Substitutions in a minibinder against an exonuclease

The binder covers a surface of the exonuclease where exposed leucine, tyrosine, histidine and isoleucine side chains run from a loop into a helix, bordered by polar and charged residues. It is a 64-residue minibinder with two helices. All structures and outcomes here are computed predictions, and none has been tested by experiment.

Target sequence: MSRFIALDFETADQGRDSACSLALVMVENGRVTETWHRLIRPPRARMLYTHIHGITWDMVAEQPDFGHIWPEIRERVDSAPFLVAHNAPFDKGVLAESCRAYGFAAPLVPFVCTVKAARETWNLRPTKLPDVCRYLAQPLNHHDALSDAVACAEILLAAMRDGYDPSRQMSLSR

Starting binder: NEEEEEDLTEDNRAFREKSVEYAAEVIRKDWAEANGGKELTPEQKEEMSEEIDEAARAIALLYR

Folding the sequences together gives this model.
Amino acid sequence: MSRFIALDFETADQGRDSACSLALVMVENGRVTETWHRLIRPPRARMLYTHIHGITWDMVAEQPDFGHIWPEIRERVDSAPFLVAHNAPFDKGVLAESCRAYGFAAPLVPFVCTVKAARETWNLRPTKLPDVCRYLAQPLNHHDALSDAVACAEILLAAMRDGYDPSRQMSLSR
Amino acid sequence: NEEEEEDLTEDNRAFREKSVEYAAEVIRKDWAEANGGKELTPEQKEEMSEEIDEAARAIALLYR
């Protein structure tokens, strides 16, 4: 059984370094085995997207920043066979810029995009996270990082049960 | 780019529009505070408007 980590970032502003929440969902043997969720103090106090994800400056002002969060989980991420996200280029970009901004090497681990997996497996359009979850009758509290990351994990598991091979996206990374 | 206006419920459109207005209000307050409460120049107003437009585009991508 393949092992992977699904993840979801929420961001505070247009900067790719503005992560204010990160959730990880560890999957082993076709099951979620652990979840991890932290609020993050972003580098600027201006919170543009609170109406979307509910995160205010008051909630994050005294939280650790990415530089203190990342060491807590970086080895687990670096050891995963692949990472999973819905619209993975977004989360990959946030992770890469956050690592650069705080002096870490970005992970080399490939990403698998659940948008692509859903399109290839079920020919779904539209393919936003709520649309795929509705198709699968999967519960979702959208824009909550943990709920979104759990949904990503369950989408990929469902796609794999229907014959999707996630390695198709890993060979495209070189 | 996928335009989903035909597939959006009134509630979904209203939520996205309120998300944009929220971001715009934050940006306007930020400009006002940085300018010490003085009226913005036309150039500053243009810069603020461009920033609001950028946030609106980012929000549209988050709702795709």

At the start, the binder's first helix lays F15, S19, Y22, A23, V26 and I27 along a patch made of target L48, T50, H51 and I52. From the second helix, binder I59 and L62 cover target Y49, while binder D30 and E51, one from each helix, form salt bridges with target R46. Every substitution below is in the binder.

1. The N12Q variant is set against the starting design, and its predicted binding is superior. In the first helix, N12 has no lasting contact with the target, whereas Q12 just reaches target D131. The extra methylene may bring the amide within range of the carboxylate, though the contact is light. N12Q is carried forward.

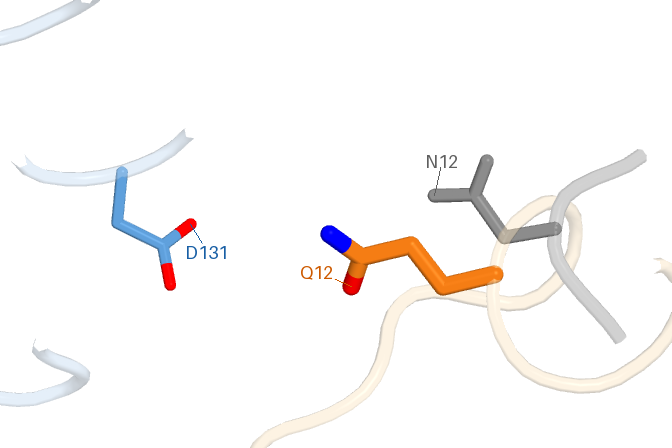
N12Q beside target D131, with the old side chain in gray, the new one in orange and target residues in blue. Dashes in these pictures mark polar contacts in a single prediction; only those that persist from model to model count as bonds in the text.

2. Substitutions D7E, F15Y, A23T and L40F go in together; predicted affinity falls far below that of the best design so far. F15 rests against target H51, I52 and H143, whereas Y15 hydrogen-bonds to the H51 backbone. T23 adds a hydrogen bond to the backbone of target L48, but binder Y22 loses target L48 and T50. In the binder's loops, position 7 stays marginal and position 40 out of contact. New contacts apparently fail to repay the lost aromatic packing, though no single substitution can be blamed.

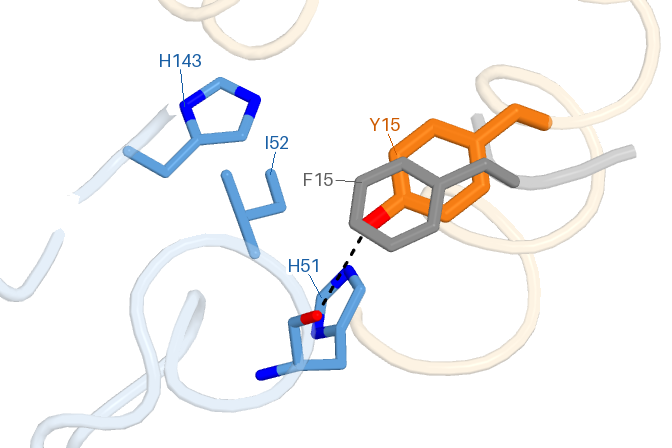
F15Y with target H51, I52 and H143.

3. With the best design so far as the baseline, E2K, K18N, V26P and Y63F sharply lower computed affinity. P26 still meets target R46 and L48, but binder Y22 loses packing against target L48 and T50, as does binder D30 against target R46. Position 2 makes no contact, N18 gives up a light touch on target H51, and F63 engages target I52 and K128. Proline lacks the backbone NH that a helix needs, making it a suspect, but its effect is not isolated.

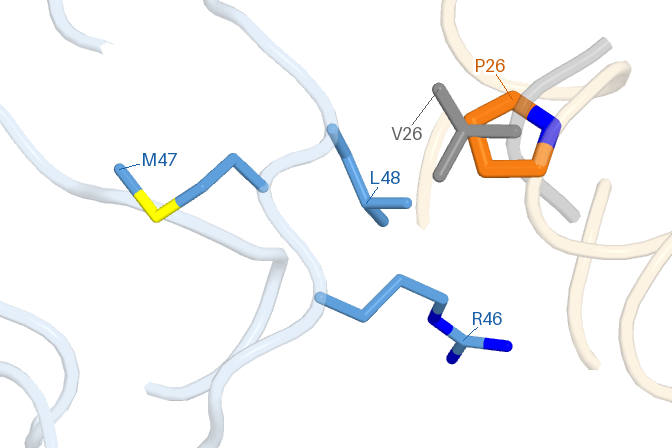
V26P with target R46, M47 and L48.

4. Introduced into the binder, A55W severely compromises predicted affinity. A55, in the second helix, grazes target L48 and Y49; with tryptophan there, the binder cannot be placed reliably on the target. The space is probably too tight for an indole ring.

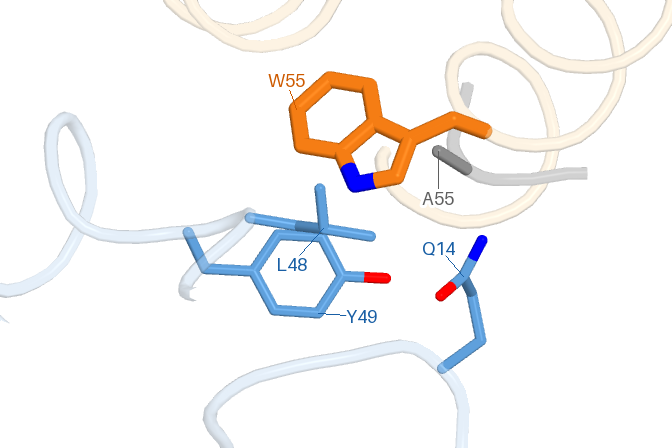
A55W with target Q14, L48 and Y49.

5. With E54Q in place, the binder is expected to bind about as well as before. E54, in the second helix, lies against target Q14, and Q54 only brushes it. Neither the charge nor the closer contact seems essential. E54 stays.

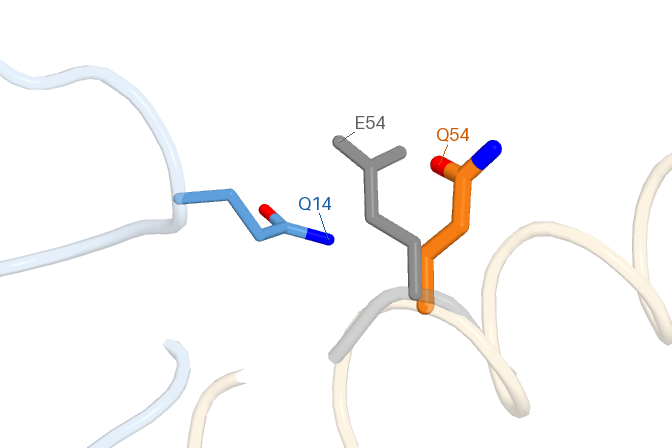
E54Q with target Q14.

6. Per the model, S19L greatly impairs recognition of the target. S19, in the first helix, hydrogen-bonds to target H51 and sits against target I52, while the leucine variant yields no dependable bound arrangement. Leucine removes the hydroxyl and adds bulk at a close approach, and either could be responsible.

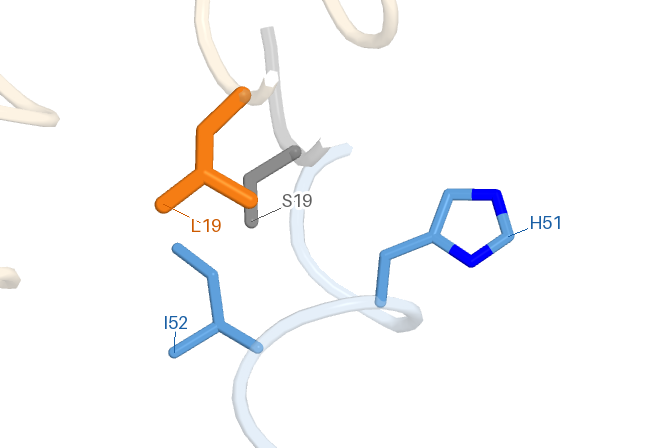
S19L with target H51 and I52.

7. The Y63F variant is set against the best design so far, and its predicted binding is essentially indistinguishable. In the binder's tail, Y63 skims target K128 and H143. F63 leans on target I52 and hydrogen-bonds through its backbone to K128, with no net benefit, so Y63 stays. This suggests that the loss in trial 3 involves the other substitutions.

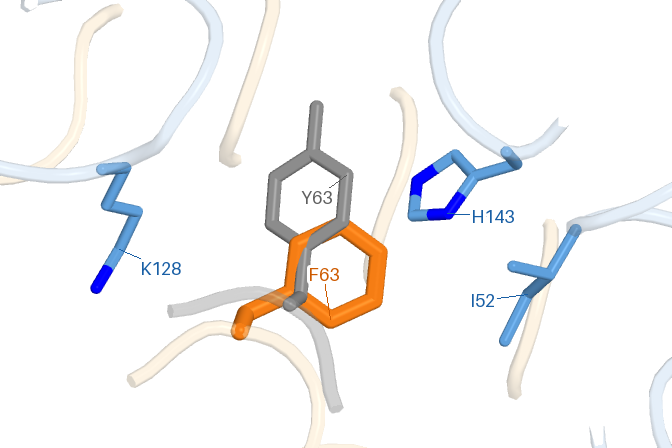
Y63F with target I52, K128 and H143.

8. Substitutions R28I, E33K, P42E and L61A go in together; computed affinity roughly matches the best design so far. The first three are helical positions with no persistent target contact before or after. Position 61 only grazes target N87 with either side chain. Such peripheral sites appear tolerant, and the set is not kept.

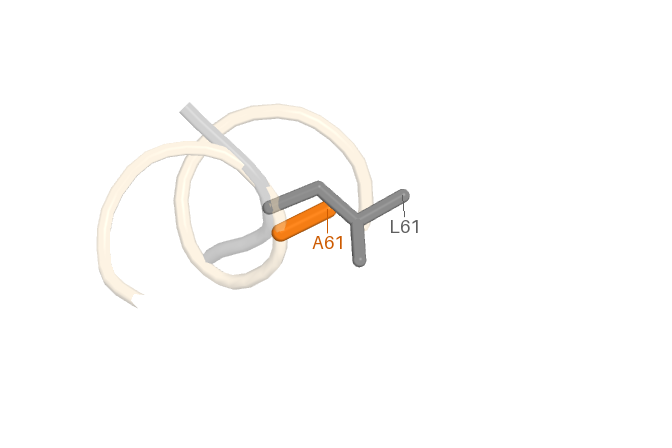
L61A, with no target residue close enough to be drawn.

9. With the best design so far as the baseline, E51D raises predicted affinity. D51 keeps the salt bridge to target R46 and adds side-chain and backbone hydrogen bonds to target Q14, against which binder A55 now settles. The shorter acid plausibly lets the second helix sit closer while preserving the charge pair. E51D is carried forward with N12Q.

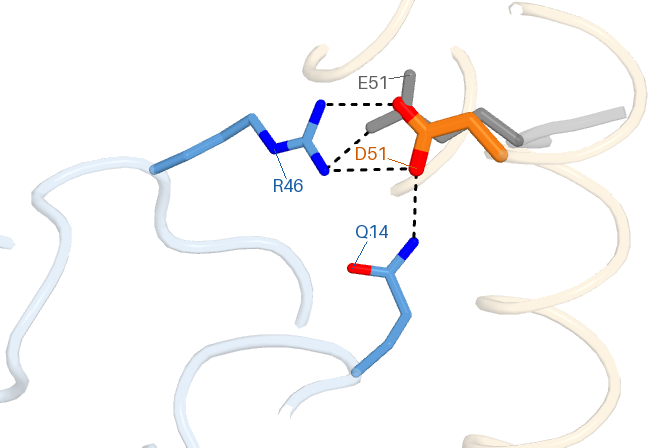
E51D with target Q14 and R46.

10. Introduced into the first helix, I27L badly compromises modelled affinity. Both isomers contact target L48, but binder D51 loses its hydrogen bonds to target Q14 and its salt bridge to target R46. Moving the side-chain branch may shift how the helices sit, disturbing polar contacts nearby.

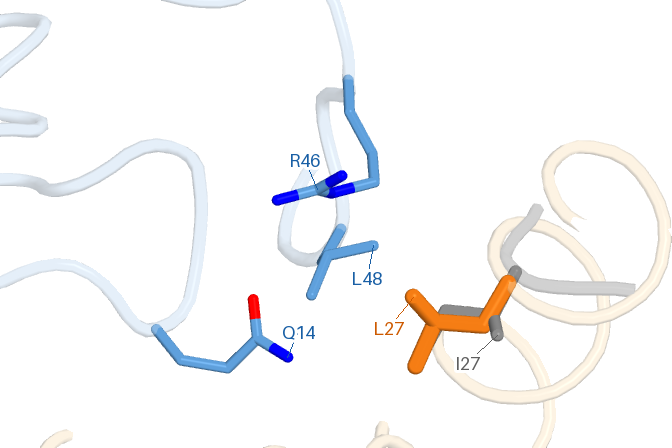
I27L with target Q14, R46 and L48.

11. With E3V, D51H, E54H and I59M in place, the binder is expected to bind far worse. V3, near the N terminus, loses a salt bridge to target R119, and H51 in the binder loses the aspartate's bonds to target Q14 and R46. H54 still meets target Q14, and M59 still covers target Y49 and I52. Removing acids that face arginines is a likely cause, although the substitutions are not separated.

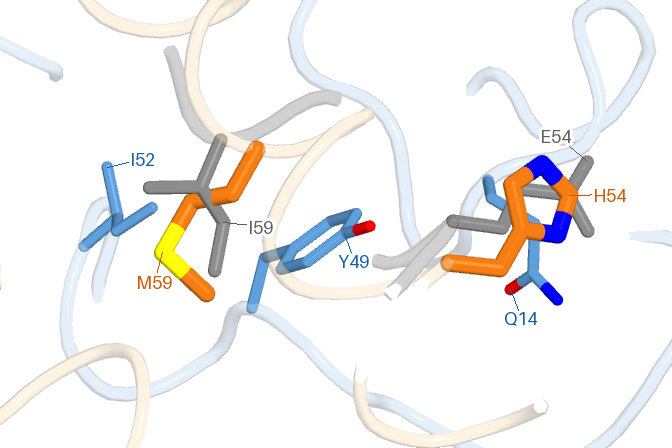
I59M and E54H with target Q14, Y49 and I52.

12. Per the model, A23L strongly impairs recognition of the target. A23 fits against target L48, yet the larger L23 only brushes target L48 and Y49. Despite new contacts elsewhere, binder S19 loses target I52, binder V26 loses target R46, and binder D51 loses its backbone bond to target Q14. The added bulk seems to push the first helix out of position.

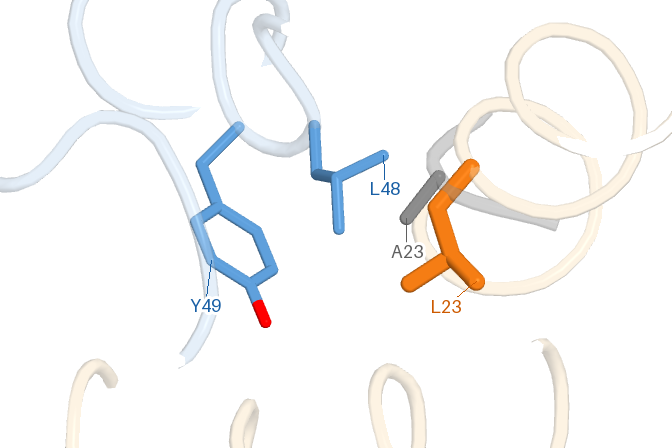
A23L with target L48 and Y49.

13. The I59V variant is set against the best design so far, and its computed binding is about equal. In the second helix, V59 covers target Y49 and I52 as I59 does, and binder A23 and A55 gain contacts with Y49. A smaller branched hydrophobe appears sufficient, but I59 stays.

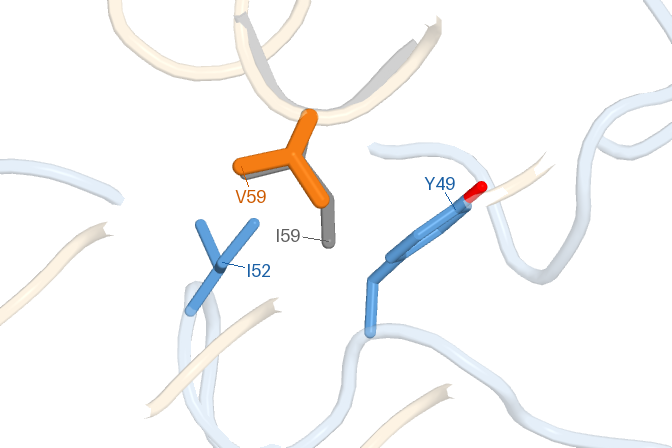
I59V with target Y49 and I52.

14. Substitution E6A goes into the N-terminal loop; predicted affinity is level with the best design so far. Neither side chain holds a contact with the target, which probably explains why the charge is dispensable. E6 stays.

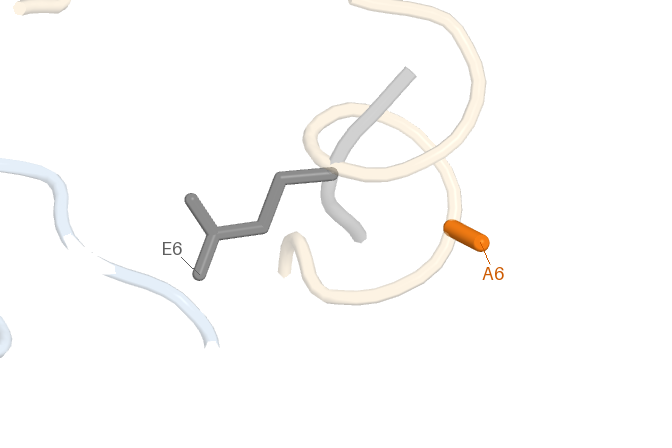
E6A, with the old binder laid onto the new pose and no target residue close enough to be drawn.

15. With the best design so far as the baseline, D51L greatly lowers modelled affinity. L51 retains the backbone hydrogen bond to target Q14, but has no side-chain bond to it and no salt bridge to target R46. Together with the glutamate and histidine variants, this points to a need for a carboxylate here, preferably on a short side chain.

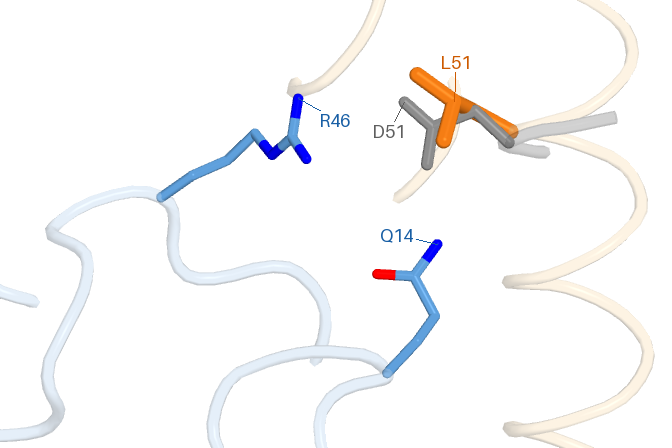
D51L with target Q14 and R46.

16. Introduced together, V20I, A58Q, L62V and Y63D improve predicted affinity. Position 20 remains out of contact. Q58 trades alanine's light touch on target Y49 for packing against target Q14, and V62 keeps the contacts with target Y49, I52 and F90. D63 retains the backbone bond to target K128 that Y63 has in the best design so far, and adds packing and a hydrogen bond with target H143. Binder L61 gains target F90, while binder R16 comes near the like charge of target K128. Polar side chains at 58 and 63 may suit their polar neighbours, but the credit belongs to the set, and all four are carried forward.

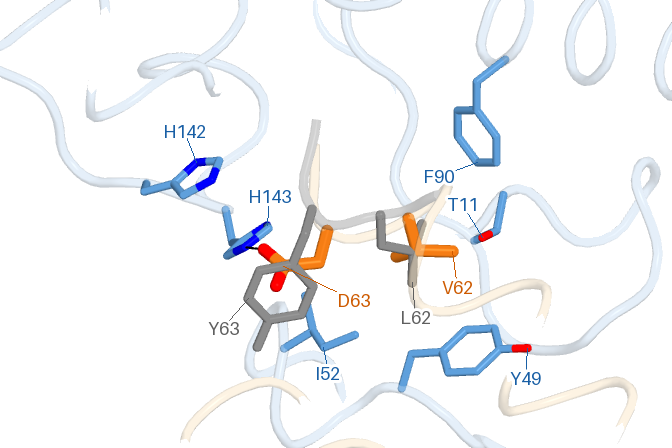
L62V and Y63D with target T11, Y49, I52, F90, H142 and H143.

17. With L61A in place, the binder is expected to bind much the same. Near the end of the second helix, A61 still contacts target F90, and binder Q58 gains a hydrogen bond to target Y49. As in trial 8, the leucine's bulk seems unnecessary. L61 stays.

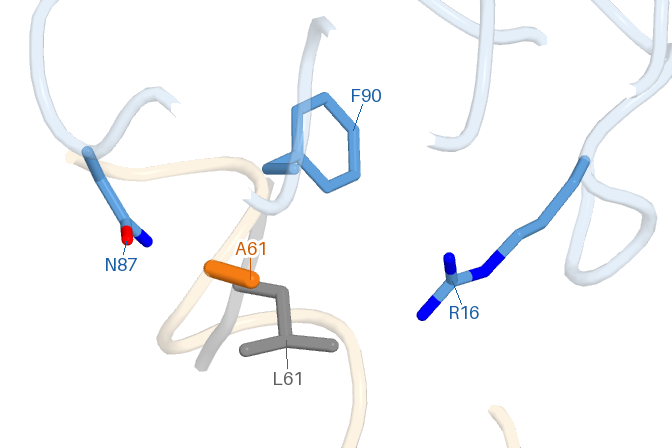
L61A with target R16, N87 and F90.

The best design overall carries N12Q, V20I, E51D, A58Q, L62V and Y63D. It is predicted to bind far better than the starting design, and its interface is modelled with confidence.

Final binder: NEEEEEDLTEDQRAFREKSIEYAAEVIRKDWAEANGGKELTPEQKEEMSEDIDEAARQIALVDR

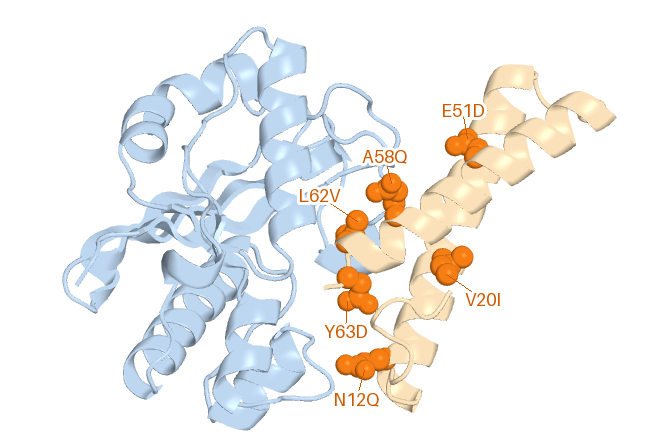
The whole final complex, with the target in pale blue, the binder in pale orange and side chains that differ from the start as orange spheres.

Against this target, the predictions favor a close, mostly hydrophobic fit over target L48, Y49, H51 and I52. Binder F15, Y22, V26, I27, I59 and V62 supply it, alongside small residues at binder positions 19, 23 and 55. Shape matters at binder 27, where isoleucine is favored over leucine, whereas binder 59 accepts valine and 61 accepts alanine.

Around that patch, the predictions favor matched polar groups: aspartate at binder 51 for target R46 and Q14, and glutamine at binder 12, which hydrogen-bonds to target D131 in the final complex. Binder Q58 and D63 are supported only as part of a group. Binder D30 pairs with target R46, and binder R64 with target D8 and D91, though neither is varied. The changes to avoid are added bulk at binder 19, 23 or 55, loss of the acid at binder 51 and, less certainly, proline within the first helix.